Target, a GAF domain-containing protein from Phyllobacteriaceae, possibly one domain of it: MTMKLSGHDVDLDEPATVYEDRFTPGLFFSHLSQAIRYVACIPIGKQSGSVSIVSQSGLQFGVAEINVLHDHLLRSRAAKANPTAF
Starting design, a 92-residue minibinder: SEEEELEEEERRLMAEMEEFAENLIEEIRRAIREPSPEAVAEIQRRIRRFFEFLDEAEEVSEKVYERGMERLHEILDLFIELKEKVERRLAA

The two are predicted to dock like this:
Amino acid sequence: MTMKLSGHDVDLDEPATVYEDRFTPGLFFSHLSQAIRYVACIPIGKQSGSVSIVSQSGLQFGVAEINVLHDHLLRSRAAKANPTAF
Amino acid sequence: SEEEELEEEERRLMAEMEEFAENLIEEIRRAIREPSPEAVAEIQRRIRRFFEFLDEAEEVSEKVYERGMERLHEILDLFIELKEKVERRLAA
Repeated sequence: MTMKLSGHDVDLDEPATVYEDRFTPGLFFSHLSQAIRYVACIPIGKQSGSVSIVSQSGLQFGVAEINVLHDHLLRSRAAKANPTAF
Repeated sequence: SEEEELEEEERRLMAEMEEFAENLIEEIRRAIREPSPEAVAEIQRRIRRFFEFLDEAEEVSEKVYERGMERLHEILDLFIELKEKVERRLAA
């Protein structure tokens, strides 16, 4: 799935790596969407200001971009949670 | 019935999720008592596996997923505490 963010085409299915802080090893995810959800689980009061995600295509996402992308994923999840019938 | 099978799978996944979370919490608490960079790396990898488990479980039950995310939040809070202790020991 792709979407535009600040004029860039963002592929939420491509691989990505989370850098939680400067001292923790990068954590690889098969999909950018997974990386975004993982970061969103980090307690906000304890999240490093240098947290970032780097996609395989080379895009870098800081806190602001991660929040926007996560909000999009929540909207998509809410639509999925409202199924029609069995 | 198919509904009965899905409910049974949900119960099994819930129990598995809680066991995974409890074991991980206990491992982090033990590591906090003897902090090391090796423990951080190992625990980070297990946290990723727990997250991946939750992704797969979501296809069966949103209830398991949502509860698991609450447990993951708790786990990450403890993991941050461990990382802080390791950083302090290395700085000393």

The binder meets the target mainly through its helices 2 and 3. The target offers a greasy, aromatic stretch (L27, F28, F29, Y38, C41, I42, P43), flanked by acidic E20 and D21 and by basic R37, K46 and R77. On helix 2 of the starting design, Q44 hydrogen-bonds to target E20 and to the backbone of P25, R48 lies on L27 and F29, F51 sits among F29, Q34, R37 and Y38, and D55 and E58 pair with R37 and R77. On helix 3, L72 and L76 cover C41, D77 pairs with K46, and K83 pairs with E20 and D21.

Every structure and every outcome here is computed by a model; nothing has been measured. Each candidate is compared with the template, meaning the best design so far, which is at first the starting design.

Trial 1: F51Y + E58Q + Y65F

Would the F51Y + E58Q + Y65F candidate be preferred over the template for engaging the target?

Prediction: No, the template binds far better. In the template, F51 on helix 2 packs against target F29, Q34, R37 and Y38, E58 on the same helix forms a salt bridge with R77, and Y65 on helix 3 only brushes R37 and R77. The candidate has no reliable predicted arrangement, so its new contacts can't be read. One likely contributor is Q58, which has no charge to offer R77, but the three changes are not separated. The template stays.

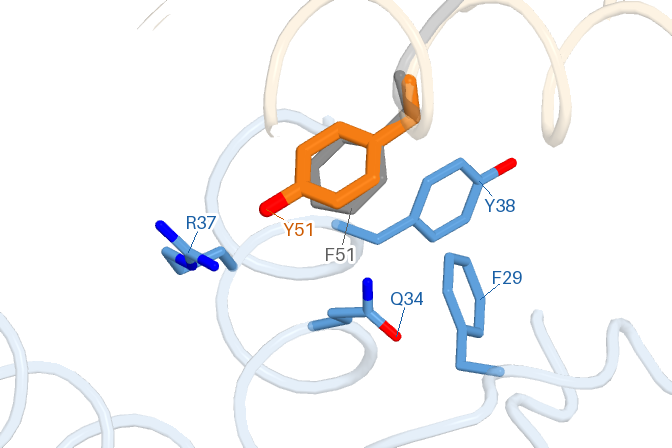
F51Y on the binder, with the old side chain in gray, the new one in orange and target residues F29, Q34, R37 and Y38 in blue. These views use one predicted model apiece and draw its polar contacts as dashes; some don't hold up in repeat predictions, and the text doesn't count them.

Trial 2: F51Y + Y65F + D77E

Predict the consequence of F51Y + Y65F + D77E for target engagement.

Prediction: Weaker engagement. Y51 still packs on target F29 and Q34 but loses R37 and Y38. On helix 3, F65 now rests on R37, while E77 keeps its negative charge yet only grazes P43 and K46, where D77 had a salt bridge with K46. Binder E58 picks up a salt bridge with R37. The lost contacts may outweigh the gains, though no single change can be blamed. The template is unchanged.

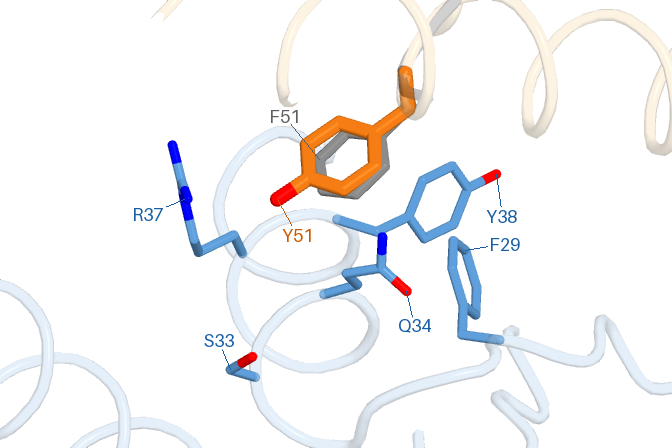
F51Y on the binder, beside target residues F29, S33, Q34, R37 and Y38.

Trial 3: E66S + E87A

Consider E66S + E87A. Does it raise, lower, or preserve binding to the target?

Prediction: Preserves it. Both positions are on helix 3. E66 has no steady target contact before or after the change, and E87 merely skims target F23, a touch that A87 gives up. Elsewhere, E58 gains a salt bridge with R37. Little was at stake at either position, which probably explains the flat result. The template is kept.

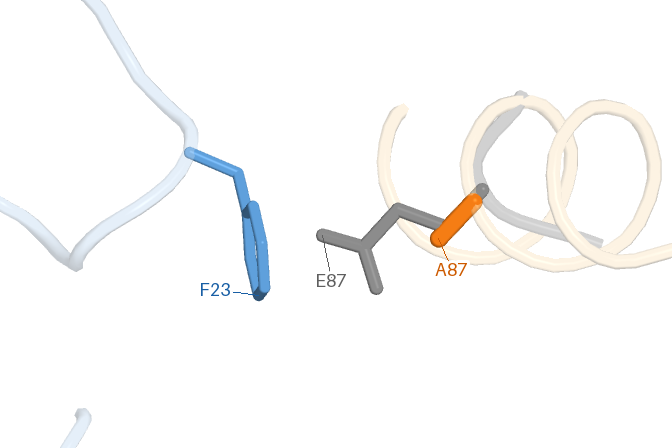
E87A on the binder, beside target residue F23.

Trial 4: L72Y

Where does the L72Y candidate land relative to the template?

Prediction: On par. L72, on helix 3, packs on target C41. The larger, more polar Y72 spreads into light touches on Y38, C41 and I42. Its neighbors adjust: F51 gains C41 but loses F29 and Q34, and H73 drops its hydrogen bond to the backbone of C41. These shifts seem to cancel out. The template remains in place.

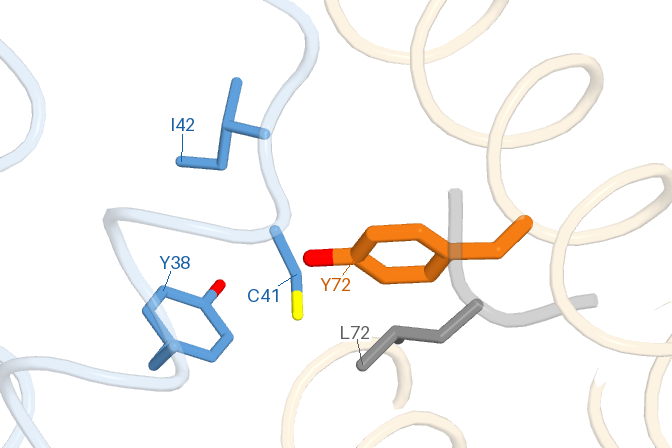
L72Y on the binder, beside target residues Y38, C41 and I42.

Trial 5: I47W + F51Y + D55P

Would the I47W + F51Y + D55P candidate be preferred over the template?

Prediction: No, the template binds far better. All three changes fall on helix 2. I47 packs on target Y38, F51 on F29, Q34, R37 and Y38, and D55 holds Q34 by a hydrogen bond and R37 by a salt bridge. The candidate yields no trustworthy arrangement to compare. Proline suits the middle of a helix poorly and has no charge for R37, so P55 is a plausible culprit, but the trial doesn't isolate it. The template carries on.

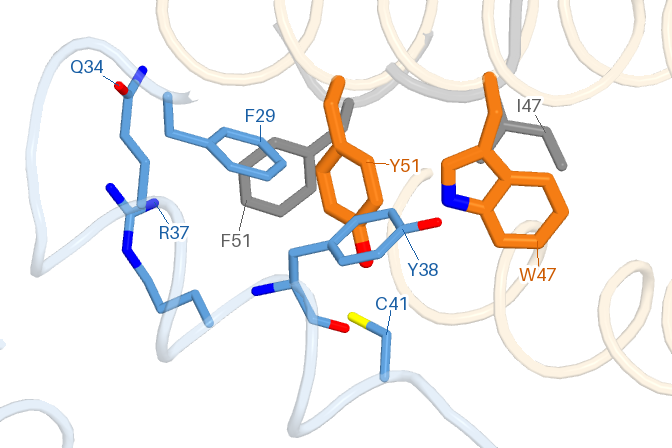
F51Y and I47W, laid onto the template's pose, beside target residues F29, Q34, R37, Y38 and C41.

Trial 6: I80V + E87D

Predict the consequence of I80V + E87D for target engagement.

Prediction: Weaker engagement. On helix 3, V80 still packs on target K46 as I80 does, and D87 still just grazes F23 as E87 does. The contacts therefore don't explain the drop. V80 is slightly smaller and D87 slightly shorter, but whether either matters is open. The template stands.

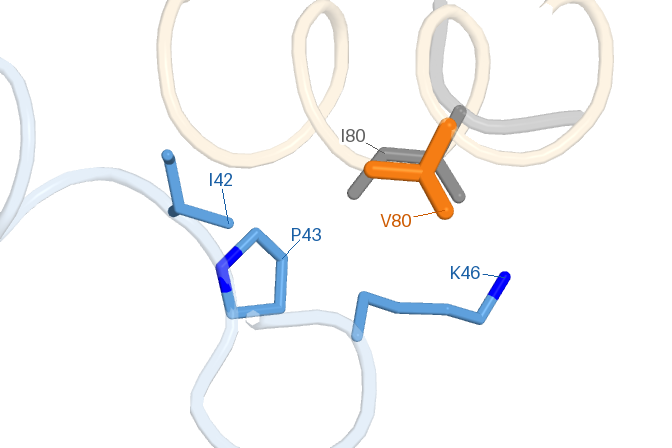
I80V on the binder, beside target residues I42, P43 and K46.

Trial 7: K83Y

Consider K83Y. Does it raise, lower, or preserve binding to the target?

Prediction: Lowers it, by a large margin. K83, on helix 3, forms salt bridges with target E20 and D21 and both hydrogen-bonds to and packs on T24. With Y83 the model finds no dependable arrangement. This is a lone change, so the loss belongs to it. The likely reason is charge: tyrosine brings no positive charge to an acidic corner. The template keeps K83.

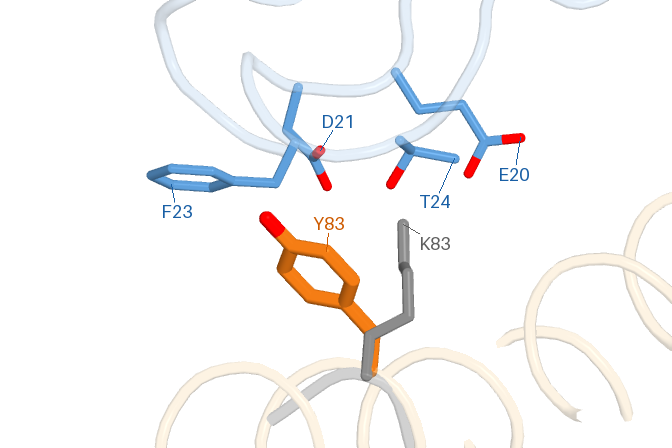
K83Y, laid onto the template's pose, beside target residues E20, D21, F23 and T24.

Trial 8: R48H + I80E

Where does the R48H + I80E candidate land relative to the template?

Prediction: On par. On helix 2, H48 keeps R48's packing on target L27 and F29 and adds a hydrogen bond to the backbone of F28. On helix 3, E80 still packs on K46 but puts a negative charge near E20 and D21. Q44 gains T24 and L90 gains F23, while K83 loses its hydrogen bond to T24. Gains and costs probably balance. The template is retained.

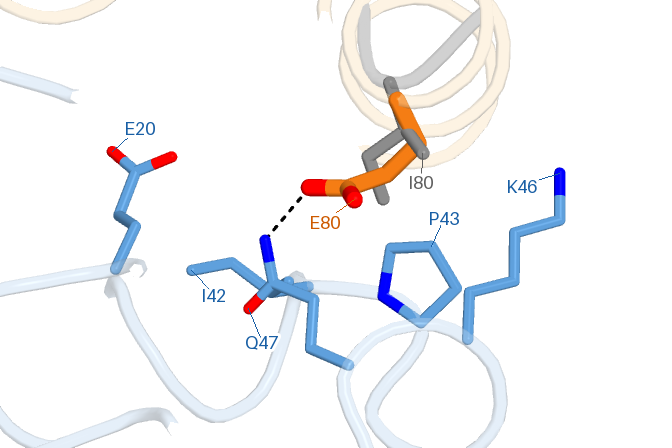
I80E on the binder, beside target residues E20, I42, P43, K46 and Q47.

Trial 9: Y65R + F79L + E87V

Would the Y65R + F79L + E87V candidate be preferred over the template?

Prediction: No, the template binds better. All three positions are on helix 3 and touch the target only lightly. R65 loses Y65's contact with R37 and R77, L79 keeps F79's faint touch on E20, and V87 loses E87's brush with F23. Placing a positive R65 near two target arginines may be unfavorable, but the changes came together. The template is not replaced.

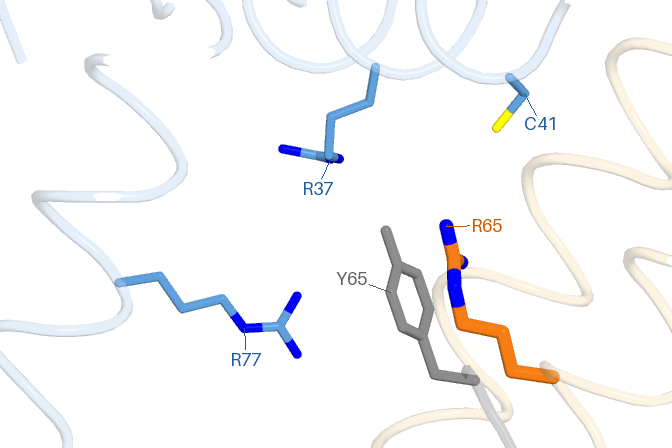
Y65R on the binder, beside target residues R37, C41 and R77.

Trial 10: R48Y + Y65Q

Predict the consequence of R48Y + Y65Q for target engagement.

Prediction: Weaker engagement. Y48 on helix 2 packs on target L27 and F29 just as R48 does, and Q65 on helix 3 grazes R37 and R77 just as Y65 does. With the listed contacts intact, the interface gives no reason for the decline, and the pair can't be split. The template holds.

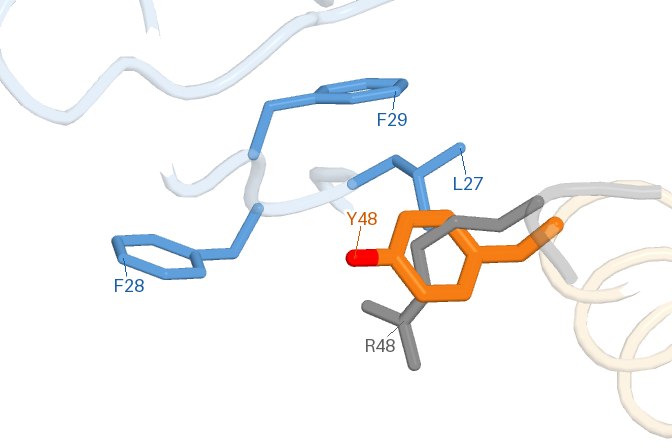
R48Y on the binder, beside target residues L27, F28 and F29.

Trial 11: Y65H

Consider Y65H. Does it raise, lower, or preserve binding to the target?

Prediction: Raises it. The change stands alone, yet H65 on helix 3 has no steady target contact, whereas Y65 at least grazes R37 and R77. Nearby, H73 swaps its hydrogen bond to the backbone of C41 for packing on C41, and L76 loses I42. None of this accounts clearly for the gain. H65 is carried forward in the new template.

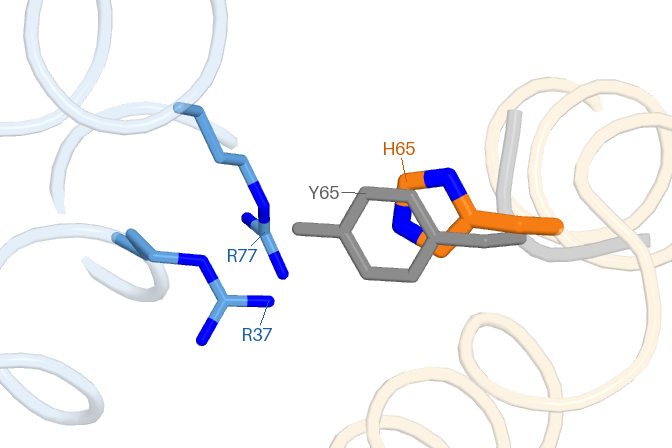
Y65H on the binder, beside target residues R37 and R77.

Trial 12: Q44K + D55N + V86L

Where does the Q44K + D55N + V86L candidate land relative to the template?

Prediction: Far below it. On helix 2, Q44 hydrogen-bonds to target E20 and the backbone of P25 and packs on L27, while D55 binds Q34 and R37. V86, on helix 3, has no steady contact. The candidate's arrangement can't be trusted in detail. N55 lacks the negative charge that pairs with R37, a probable cost, though its share is unknown. The template with H65 remains.

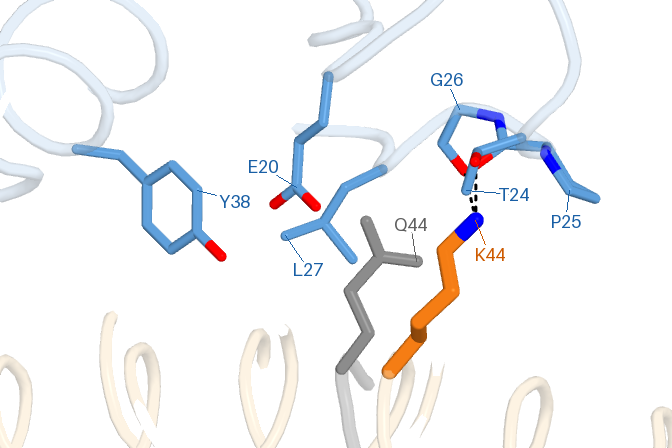
Q44K on the binder, beside target residues E20, T24, P25, G26, L27 and Y38.

Trial 13: Q44H + E87V

Would the Q44H + E87V candidate be preferred over the template?

Prediction: No, the template binds better. On helix 2, H44 keeps a hydrogen bond to target E20 and packs on E20 and L27, but loses the one to the backbone of P25. On helix 3, V87 packs on F23, where E87 only skimmed it. That greasy gain evidently doesn't rescue the pair, and the missing P25 bond is a plausible cost. The template is unaltered.

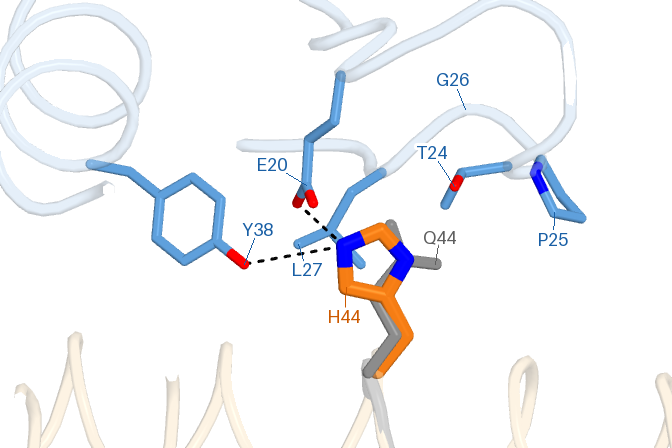
Q44H on the binder, in the candidate that also has E87V, beside target residues E20, T24, P25, G26, L27 and Y38.

Trial 14: Q44H

Predict the consequence of Q44H alone for target engagement.

Prediction: Weaker engagement. H44 shows the same contacts as in the previous trial: E20 and L27 are kept, the backbone of P25 is lost. With no companion change, Q44H is enough to lower predicted binding by itself. The lost hydrogen bond is the likeliest reason. Q44 stays in the template.

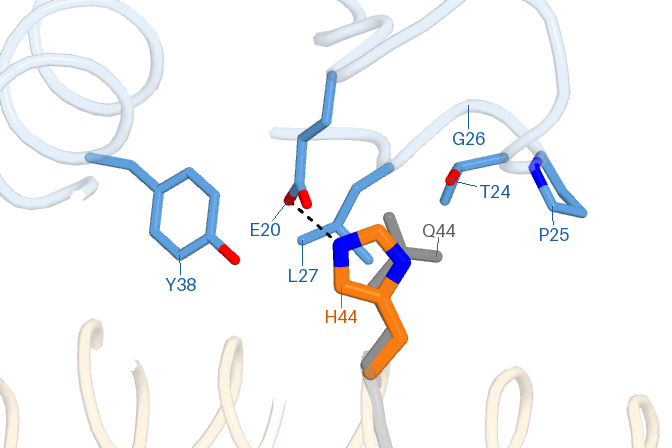
Q44H as a lone change, beside target residues E20, T24, P25, G26, L27 and Y38.

Trial 15: R45Q + E58D + I80F

Consider R45Q + E58D + I80F. Does it raise, lower, or preserve binding to the target?

Prediction: Raises it. On helix 2, Q45 lightly touches target L27, where R45 had no steady contact, and D58 keeps E58's salt bridge with R77. On helix 3, I80 packs on P43 and K46, while F80 packs on I42 and K46. There are losses too: I47 no longer packs firmly on Y38, nor M69 on C41. The larger aromatic F80 may help, but credit can't be divided. All three changes join H65 in the new template.

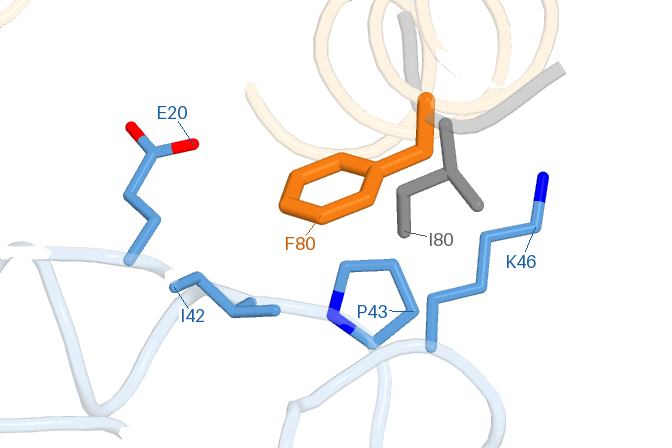
I80F on the binder, beside target residues E20, I42, P43 and K46.

Trial 16: I47V + D55A + F80L

Where does the I47V + D55A + F80L candidate land relative to the template?

Prediction: Far below it. On helix 2, V47 packs on target Y38 more firmly than I47 does, but A55 loses both the hydrogen bond to Q34 and the salt bridge with R37. On helix 3, L80 gives up F80's packing on I42 and K46 for a faint touch on Q47. K83 also loses its hydrogen bond to T24. Removing D55's charge probably hurts, alongside whatever the others cost. The template persists.

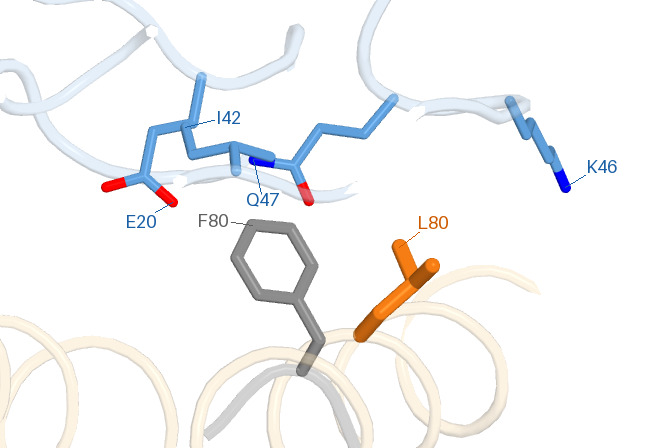
F80L on the binder, beside target residues E20, I42, K46 and Q47.

Trial 17: I47L

Would the I47L candidate be preferred over the template?

Prediction: No, the template binds better. I47, on helix 2, only grazes target Y38 in this template, and L47 packs on it properly. The contact improves while the predicted binding falls, so the contacts don't explain the result. Leucine is the same size as isoleucine and just as greasy, which suggests that side-chain shape matters here. I47 stays.

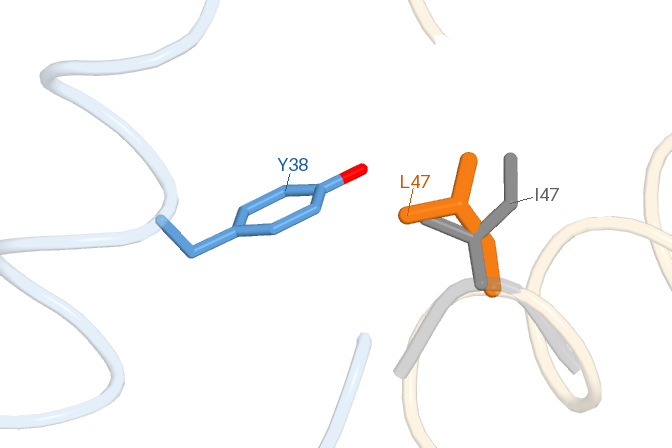
I47L on the binder, beside target residue Y38.

Trial 18: E52L + H65F

Predict the consequence of E52L + H65F for target engagement.

Prediction: Stronger engagement. On helix 2, L52 packs on target Q34, which E52 barely reached. On helix 3, F65 has no steady contact, where H65 grazed R77. I47 regains its packing on Y38 and F51 adds C41, while D55 loses its hydrogen bond to Q34. The added greasy contact may contribute, but the two changes aren't separated. Both enter the new template.

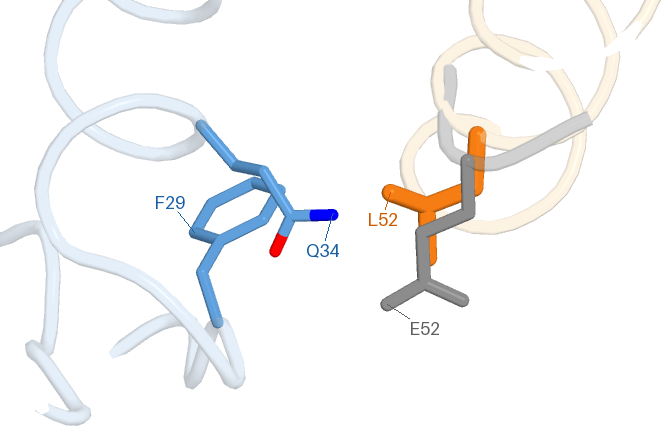
E52L on the binder, beside target residues F29 and Q34.

Trial 19: I47Y + K83Q

Consider I47Y + K83Q. Does it raise, lower, or preserve binding to the target?

Prediction: Lowers it, by a large margin. On helix 2, Y47 still packs on target Y38 and adds hydrogen bonds to E20 and Y38. On helix 3, the uncharged Q83 loses both salt bridges, to E20 and D21, and only grazes T24. D58 gains R37 and H73 gains the backbone of C41, but F51 loses Q34 and E87 loses F23. The missing charge at 83 is a likely cause, with Y47's share unknown. The template is final.

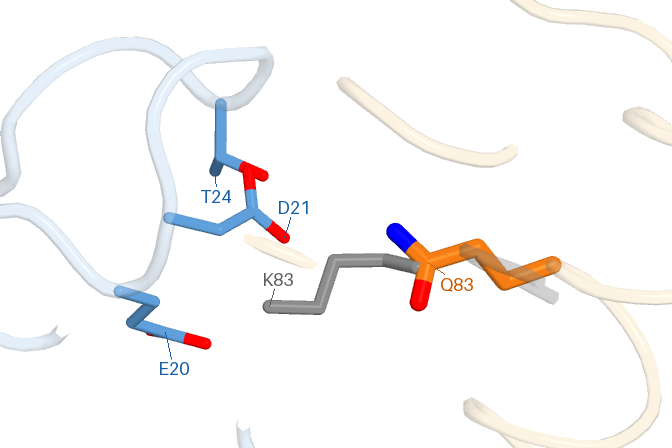
K83Q on the binder, beside target residues E20, D21 and T24.

The best design

The best design is the Trial 18 candidate, predicted to bind far better than the start. It carries R45Q, E52L, E58D, Y65F and I80F: SEEEELEEEERRLMAEMEEFAENLIEEIRRAIREPSPEAVAEIQQRIRRFFLFLDEADEVSEKVFERGMERLHEILDLFFELKEKVERRLAA

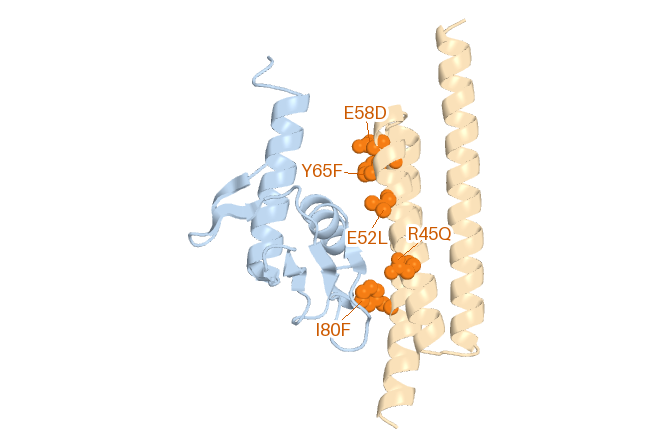
The whole final complex, with the target in pale blue, the binder in pale orange and the side chains that differ from the start as orange spheres.

What this target wants from a binder

The predictions favor a greasy center with matched charges around it. Near the target's acidic E20 and D21, they favor a lysine at binder position 83: tyrosine alone costs a great deal, and glutamine appears in another heavy loss. Opposite R37 they favor an aspartate at 55. Proline, asparagine and alanine there all fall in large losses, though always with other changes. At 58 an acid can pair with R77; aspartate is in the best design, and uncharged glutamine is in a poor one.

Position 44 favors glutamine, which reaches the backbone of P25; histidine alone is worse. Position 47 favors isoleucine. Leucine alone is worse, and tryptophan, valine and tyrosine all occur in large losses, even where contact with Y38 looks good. Position 51 favors phenylalanine over tyrosine against F29, R37 and Y38, although tyrosine was never tried alone.

Leucine at 52 and phenylalanine at 80 belong to improved combinations, so they are promising rather than proven. Position 72 tolerates leucine or tyrosine. Position 65 matters in ways its contacts don't reveal: histidine alone improves on tyrosine, and phenylalanine appears in both weaker and stronger candidates.

What to avoid, on these predictions, is removing a charge that has a partner on the target, or judging a change only by the contacts it adds.